# Fitting a minibinder to a pyridoxamine 5'-phosphate oxidase family protein

The surface covered by this binder ran from a floor of beta strands, across a helical stretch rich in tryptophan, to a long loop dotted with prolines. It belonged to a pyridoxamine 5'-phosphate oxidase family protein from Hyphomicrobiales, and the binder was a helical miniprotein of 94 residues. Nobody measured binding here: every structure and outcome came from a model that predicts protein structures.

The target sequence: MIIRELDKQQIQALLASSRQGRLACAKDGQPYVVPITFSFFGNYLYSFSMPGQKVDWMRINPKVCIQIDEFGEGRAWKSVVINGVFEELPDRIGFKHEREHAWSLLSRHANWWEPGALKPVTPPLATISPHLFYRIVIEHMTGRQAIDD

The starting binder: SAEAERKKAQRRAERNAKIYLKFLKKALKKGEITANDAMFIAYMFVAQDPGVTPKQVDEIYEAVKEILKGKASEKAIEKFRKGLEKIKREKERQ

At the outset, the binder's first helix lay against target M50 and P130, its second crossed the strands around target T37 and F48, and its fourth reached target W112. This was the first working design, and each pair of binder mutations was judged against the working design of the moment.

## 1. D37->E and A47->F

We began in the second helix, where D37->E and A47->F gave a predicted gain. The longer glutamate stayed against target W103 and reached target K119 to form a salt bridge. Alanine 47 had only grazed the strands, whereas phenylalanine rested on target Q20, P35 and I36, plausibly filling spare room. Either mutation could have been responsible, and both entered the working design.

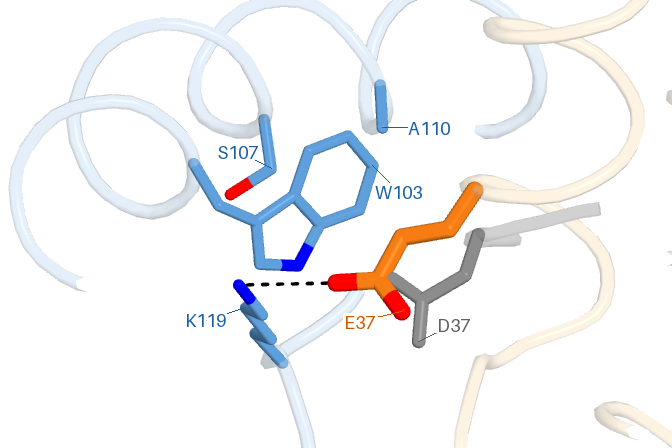
D37->E beside target W103 and K119, with the old side chain in gray, the new one in orange and target residues in blue. The close-ups each come from a single predicted structure, whose polar contacts are dashed; the description keeps to bonds found in a majority of the models.

## 2. R12->V and E32->L

R12->V with E32->L was predicted to be severely damaging, and neither was kept. Binder R12, in the first helix, had formed a salt bridge with target D56, while loop residue E32 had hydrogen-bonded to target A126 and T127. Hydrocarbon side chains can do neither, but the model could not place this binder reliably, so its new contacts remained unknown.

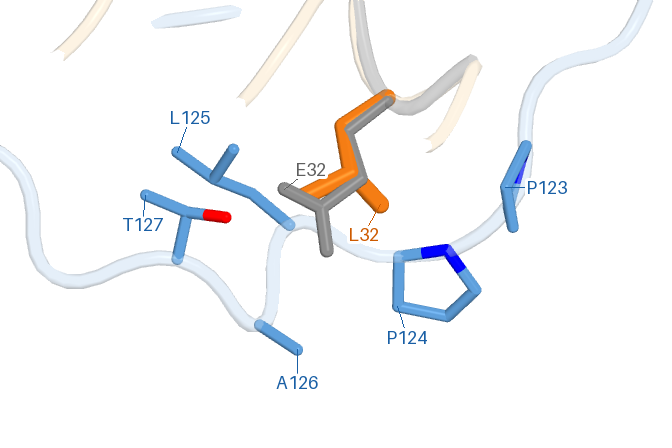
E32->L near target L125, A126 and T127, with the variant overlaid on the working design's pose.

## 3. Y20->M and G83->A

Next came Y20->M and G83->A, and with them a large predicted gain. In the first helix, methionine kept the tyrosine's contact with target M50 but gave up target H131. In the fourth, alanine touched target W113, where glycine had lacked a steady partner. Alanine also favors helices more than glycine does, which may have helped, although the two effects were never separated. This became the working design.

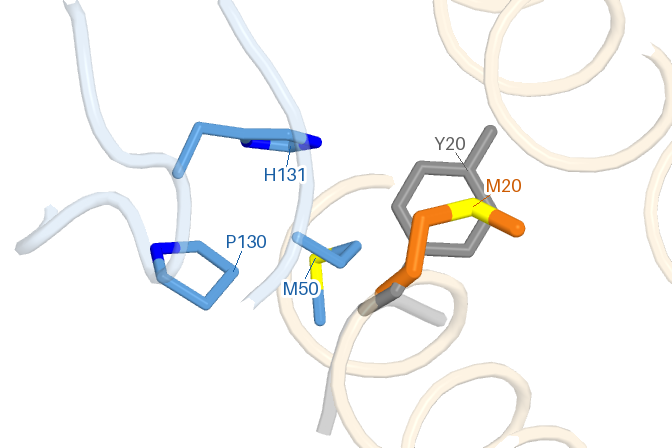
Y20->M with target M50, P130 and H131.

## 4. E32->S and F80->W

E32->S and F80->W were predicted to be tolerated, and the working design stood. Serine only brushed the target's long loop and lost the glutamate's hydrogen bonds, which suggested that those bonds were dispensable. In the fourth helix, tryptophan lay on target W113 just as phenylalanine had.

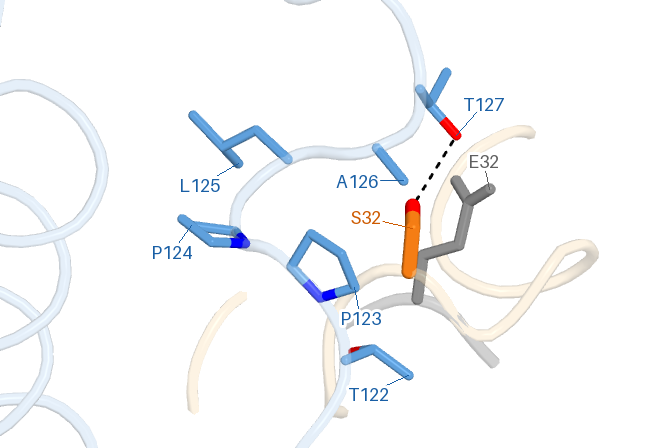
E32->S alongside the target loop from T122 to T127.

## 5. M44->V and Y61->F

A predicted gain followed from M44->V and Y61->F, and both were carried forward. Valine, in the second helix, met the same target residues as methionine, T37 and F48, while binder F40 and I41 picked up contact with F48. Perhaps the smaller side chain let its neighbors settle closer. Position 61, in the third helix, had no steady target contact either way, but an indirect contribution remained possible.

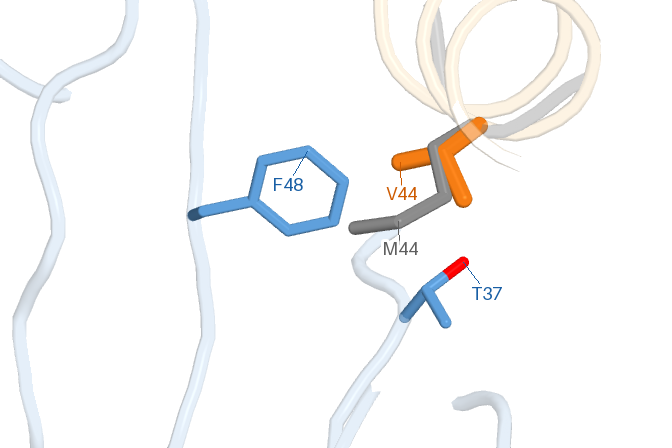
M44->V facing target T37 and F48.

## 6. K30->H and Q48->I

For K30->H with Q48->I, the predicted loss was large, and the pair was dropped. Binder K30, in the first helix, had hydrogen-bonded to target T127, and Q48, in the second, to the backbone of target T37 and F48. Isoleucine has no amide to satisfy that backbone, a possible cause, though no trustworthy arrangement of the complex emerged to inspect.

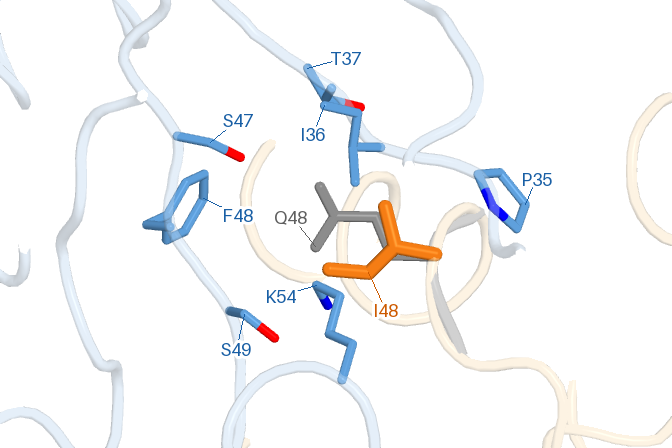
Q48->I near target I36, T37 and F48, with the variant superimposed on the working design's pose.

## 7. F45->W and F47->T

Two second-helix mutations, F45->W and F47->T, were predicted to be damaging and went no further. Tryptophan preserved the contact with target M50. Threonine, however, scarcely reached target Q20 and P35 and lost I36. Recall that alanine had been similarly distant here: this patch seemed to suit a broad ring, although W45 may have shared the blame.

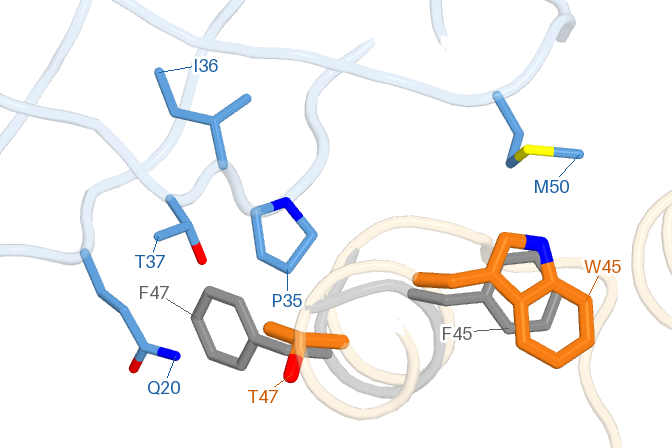
F47->T and F45->W with target Q20, P35, I36 and M50.

## 8. N36->V and A76->R

N36->V and A76->R made little predicted difference and were not adopted. Valine, in the second helix, covered target A110 and W113 as asparagine had, without the backbone hydrogen bond to W113. In the fourth helix, alanine had sat against target W113 and E114, whereas arginine only skimmed E114. Binder S73 also lost its bond to E114, so the contacts did not readily explain the neutral outcome.

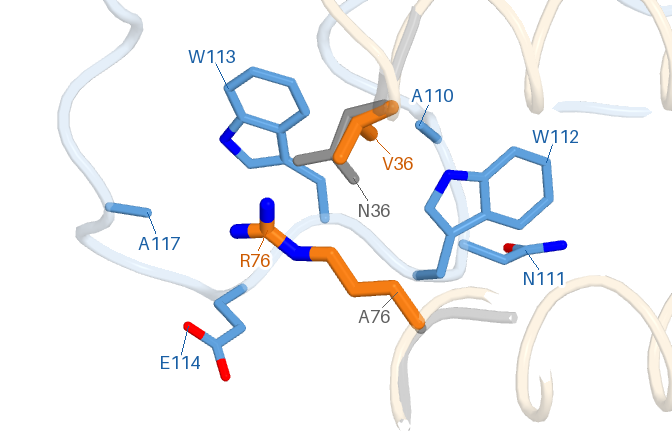
N36->V and A76->R around target A110, W113 and E114.

## 9. F23->Y and Q48->N

F23->Y and Q48->N brought a predicted loss, leaving the working design unchanged. In the first helix, tyrosine held target I128 through H131 but let go of L125 and T127. Asparagine still touched target I36, yet made neither of the glutamine's bonds to the target backbone, presumably because it is one carbon shorter. Either change could have mattered.

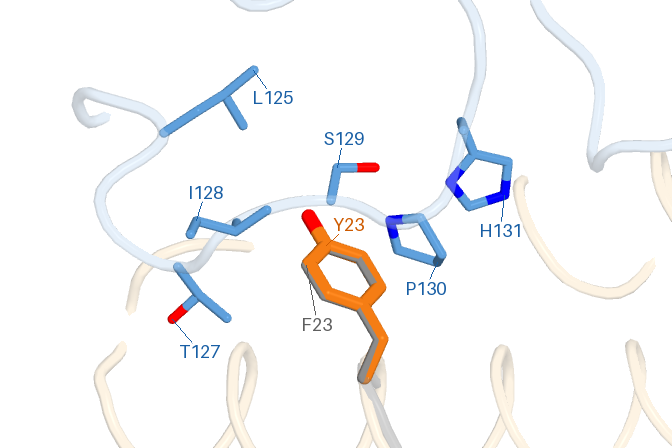
F23->Y against target L125 and T127 through H131.

## 10. E32->L and F40->R

Combining E32->L with F40->R was predicted to be highly damaging, and both were discarded. Leucine traded the glutamate's hydrogen bonds for contact with target P124 and I128. Binder F40, in the second helix, had occupied a largely hydrophobic pocket of target T37, F48, W103, L106 and A110. Arginine lay instead against target H109 and W113, probably because burying a charge in that pocket is costly.

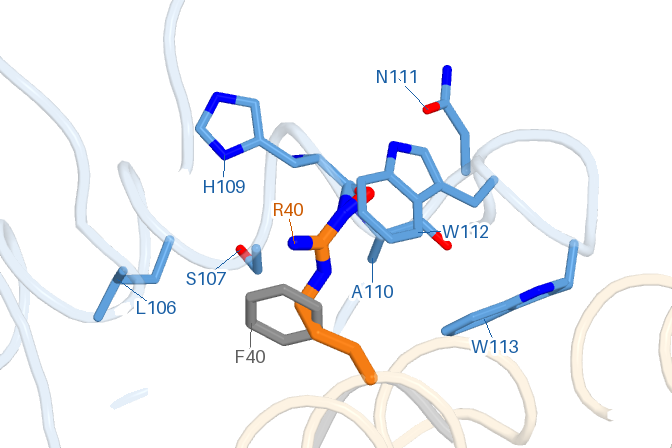
F40->R among target L106, H109, A110 and W113.

## 11. F40->M and V44->K

With F40->M and V44->K came a large predicted loss, so the working design stayed. Methionine retained target W103 and A110 and added S107, but no longer reached T37, F48 or L106. Lysine kept the valine's partners and even hydrogen-bonded to target T37. That bond may have been poor compensation for placing a charge beside target F48 and removing the neighboring binder ring.

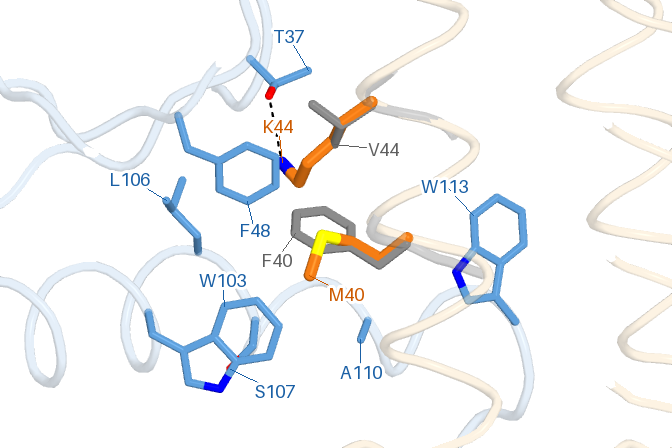
F40->M and V44->K with target T37, F48, W103 and A110.

## 12. M39->W and V44->W

M39->W and V44->W, both in the second helix, were predicted to be strongly damaging and were set aside. Position 39 stayed on target W113, and position 44 added target L106 to T37 and F48. Elsewhere, binder K30 and N36 lost hydrogen bonds, and F23 slipped off target H131. The extra bulk may have pushed the binder out of its close fit.

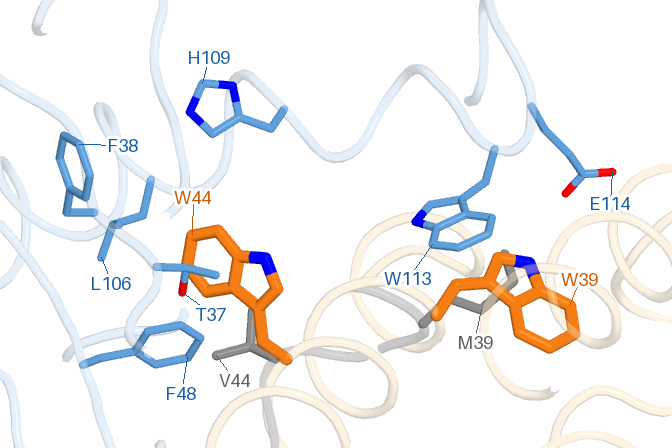
V44->W and M39->W near target T37, F48, L106 and W113.

## 13. N16->M and F80->G

The prediction hardly moved for N16->M and F80->G, which were not retained. In the first helix, methionine lay against target M50 and P51, without the asparagine's hydrogen bond to the P51 backbone. Glycine gave up the ring's contact with target W113, while binder K79 gained a bond to that residue's backbone. Neither original side chain appeared essential.

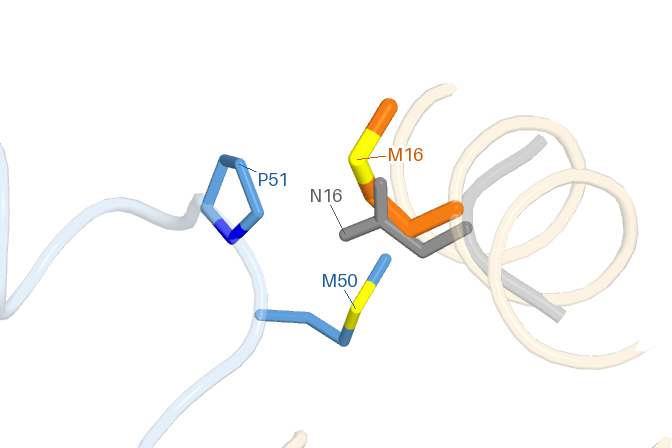
N16->M next to target M50 and P51.

## 14. M39->L and P50->Y

M39->L together with P50->Y produced a predicted loss, and neither went forward. Leucine kept the methionine's contact with target W113. The binder's loop proline had rested on target V34, but tyrosine made only glancing contact with Y32 and V34. Binder F23 and K30 also lost contacts with the target's long loop, hinting at a wider shift once the rigid proline was gone.

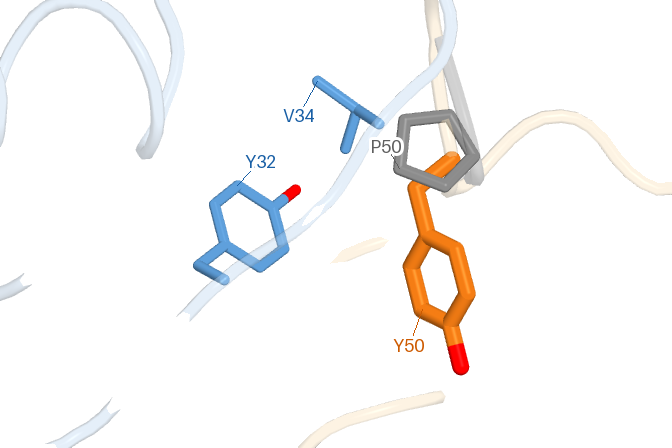
P50->Y beside target Y32 and V34.

## 15. F40->L and V44->W

F40->L paired with V44->W was predicted to be very damaging, and the working design remained. Leucine touched only target S107 and A110, while tryptophan extended beyond the valine's partners to target W103 and L106, previously covered by F40. A ring supplied from the next helical turn was apparently no substitute for the original.

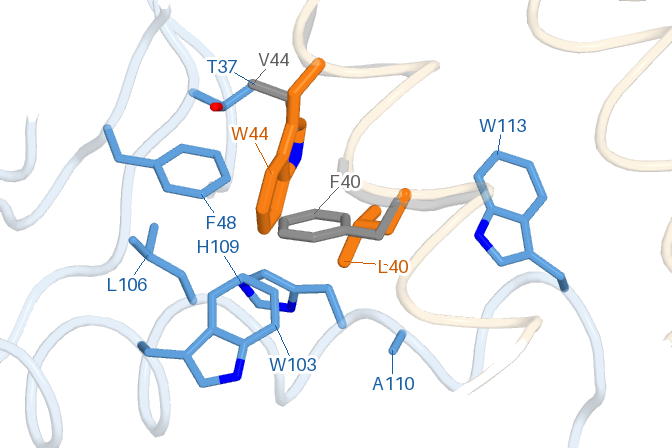
F40->L and V44->W amid target F48, W103, L106 and A110.

## 16. E32->I and V44->M

E32->I and V44->M led to a steep predicted loss and were rejected. The binder had no dependable placement, so what replaced the glutamate's loop bonds and the valine's strand contacts was unclear. Methionine 44 had been compatible with earlier complexes, which cast more suspicion on isoleucine 32.

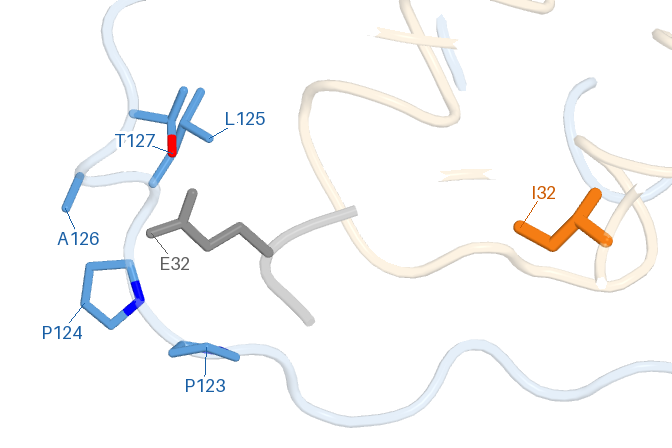
E32->I by target L125, A126 and T127, with the variant placed in the working design's pose.

## What the target favored

The best design overall was design 5, carrying Y20->M, D37->E, M44->V, A47->F, Y61->F and G83->A. It showed a large predicted gain over the start, and its interface was modelled with confidence.

Its sequence: SAEAERKKAQRRAERNAKIMLKFLKKALKKGEITANEAMFIAYVFVFQDPGVTPKQVDEIFEAVKEILKGKASEKAIEKFRKALEKIKREKERQ

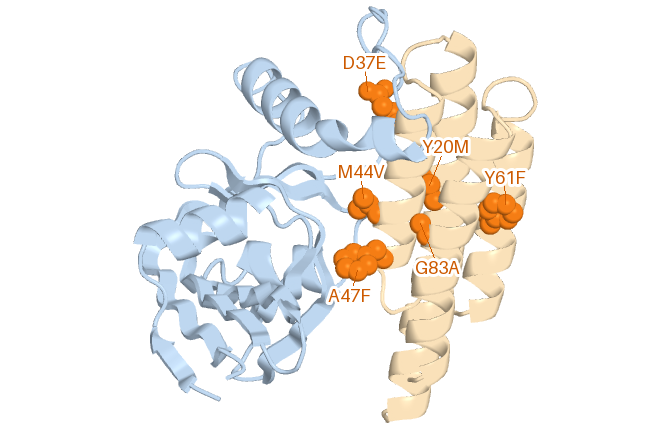
The whole final complex, with the target in pale blue, the binder in pale orange and side chains that differ from the start as orange spheres.

Because mutations came in pairs, the lessons for single positions remained inferences. The predictions favored an interface built around the binder's second helix: phenylalanine at 40 in the pocket by target F48, W103 and L106, compact valine at 44, an aromatic ring at 47 over target P35 and I36, and glutamine at 48, long enough to hydrogen-bond to the strand backbone. Around that core, they favored binder F23 along the long loop, P50 on target V34, and the combination of M20 on target M50 with A83 on target W113.

Binder position 32 accepted glutamate or serine, both polar, whereas every design with leucine or isoleucine there fared much worse. Positions 16, 36, 76 and 80 had some latitude. Above all, the predictions favored avoiding hydrophobic side chains at 32, loss of the ring at 40, charge or great bulk at 44, and a shorter or nonpolar residue at 48.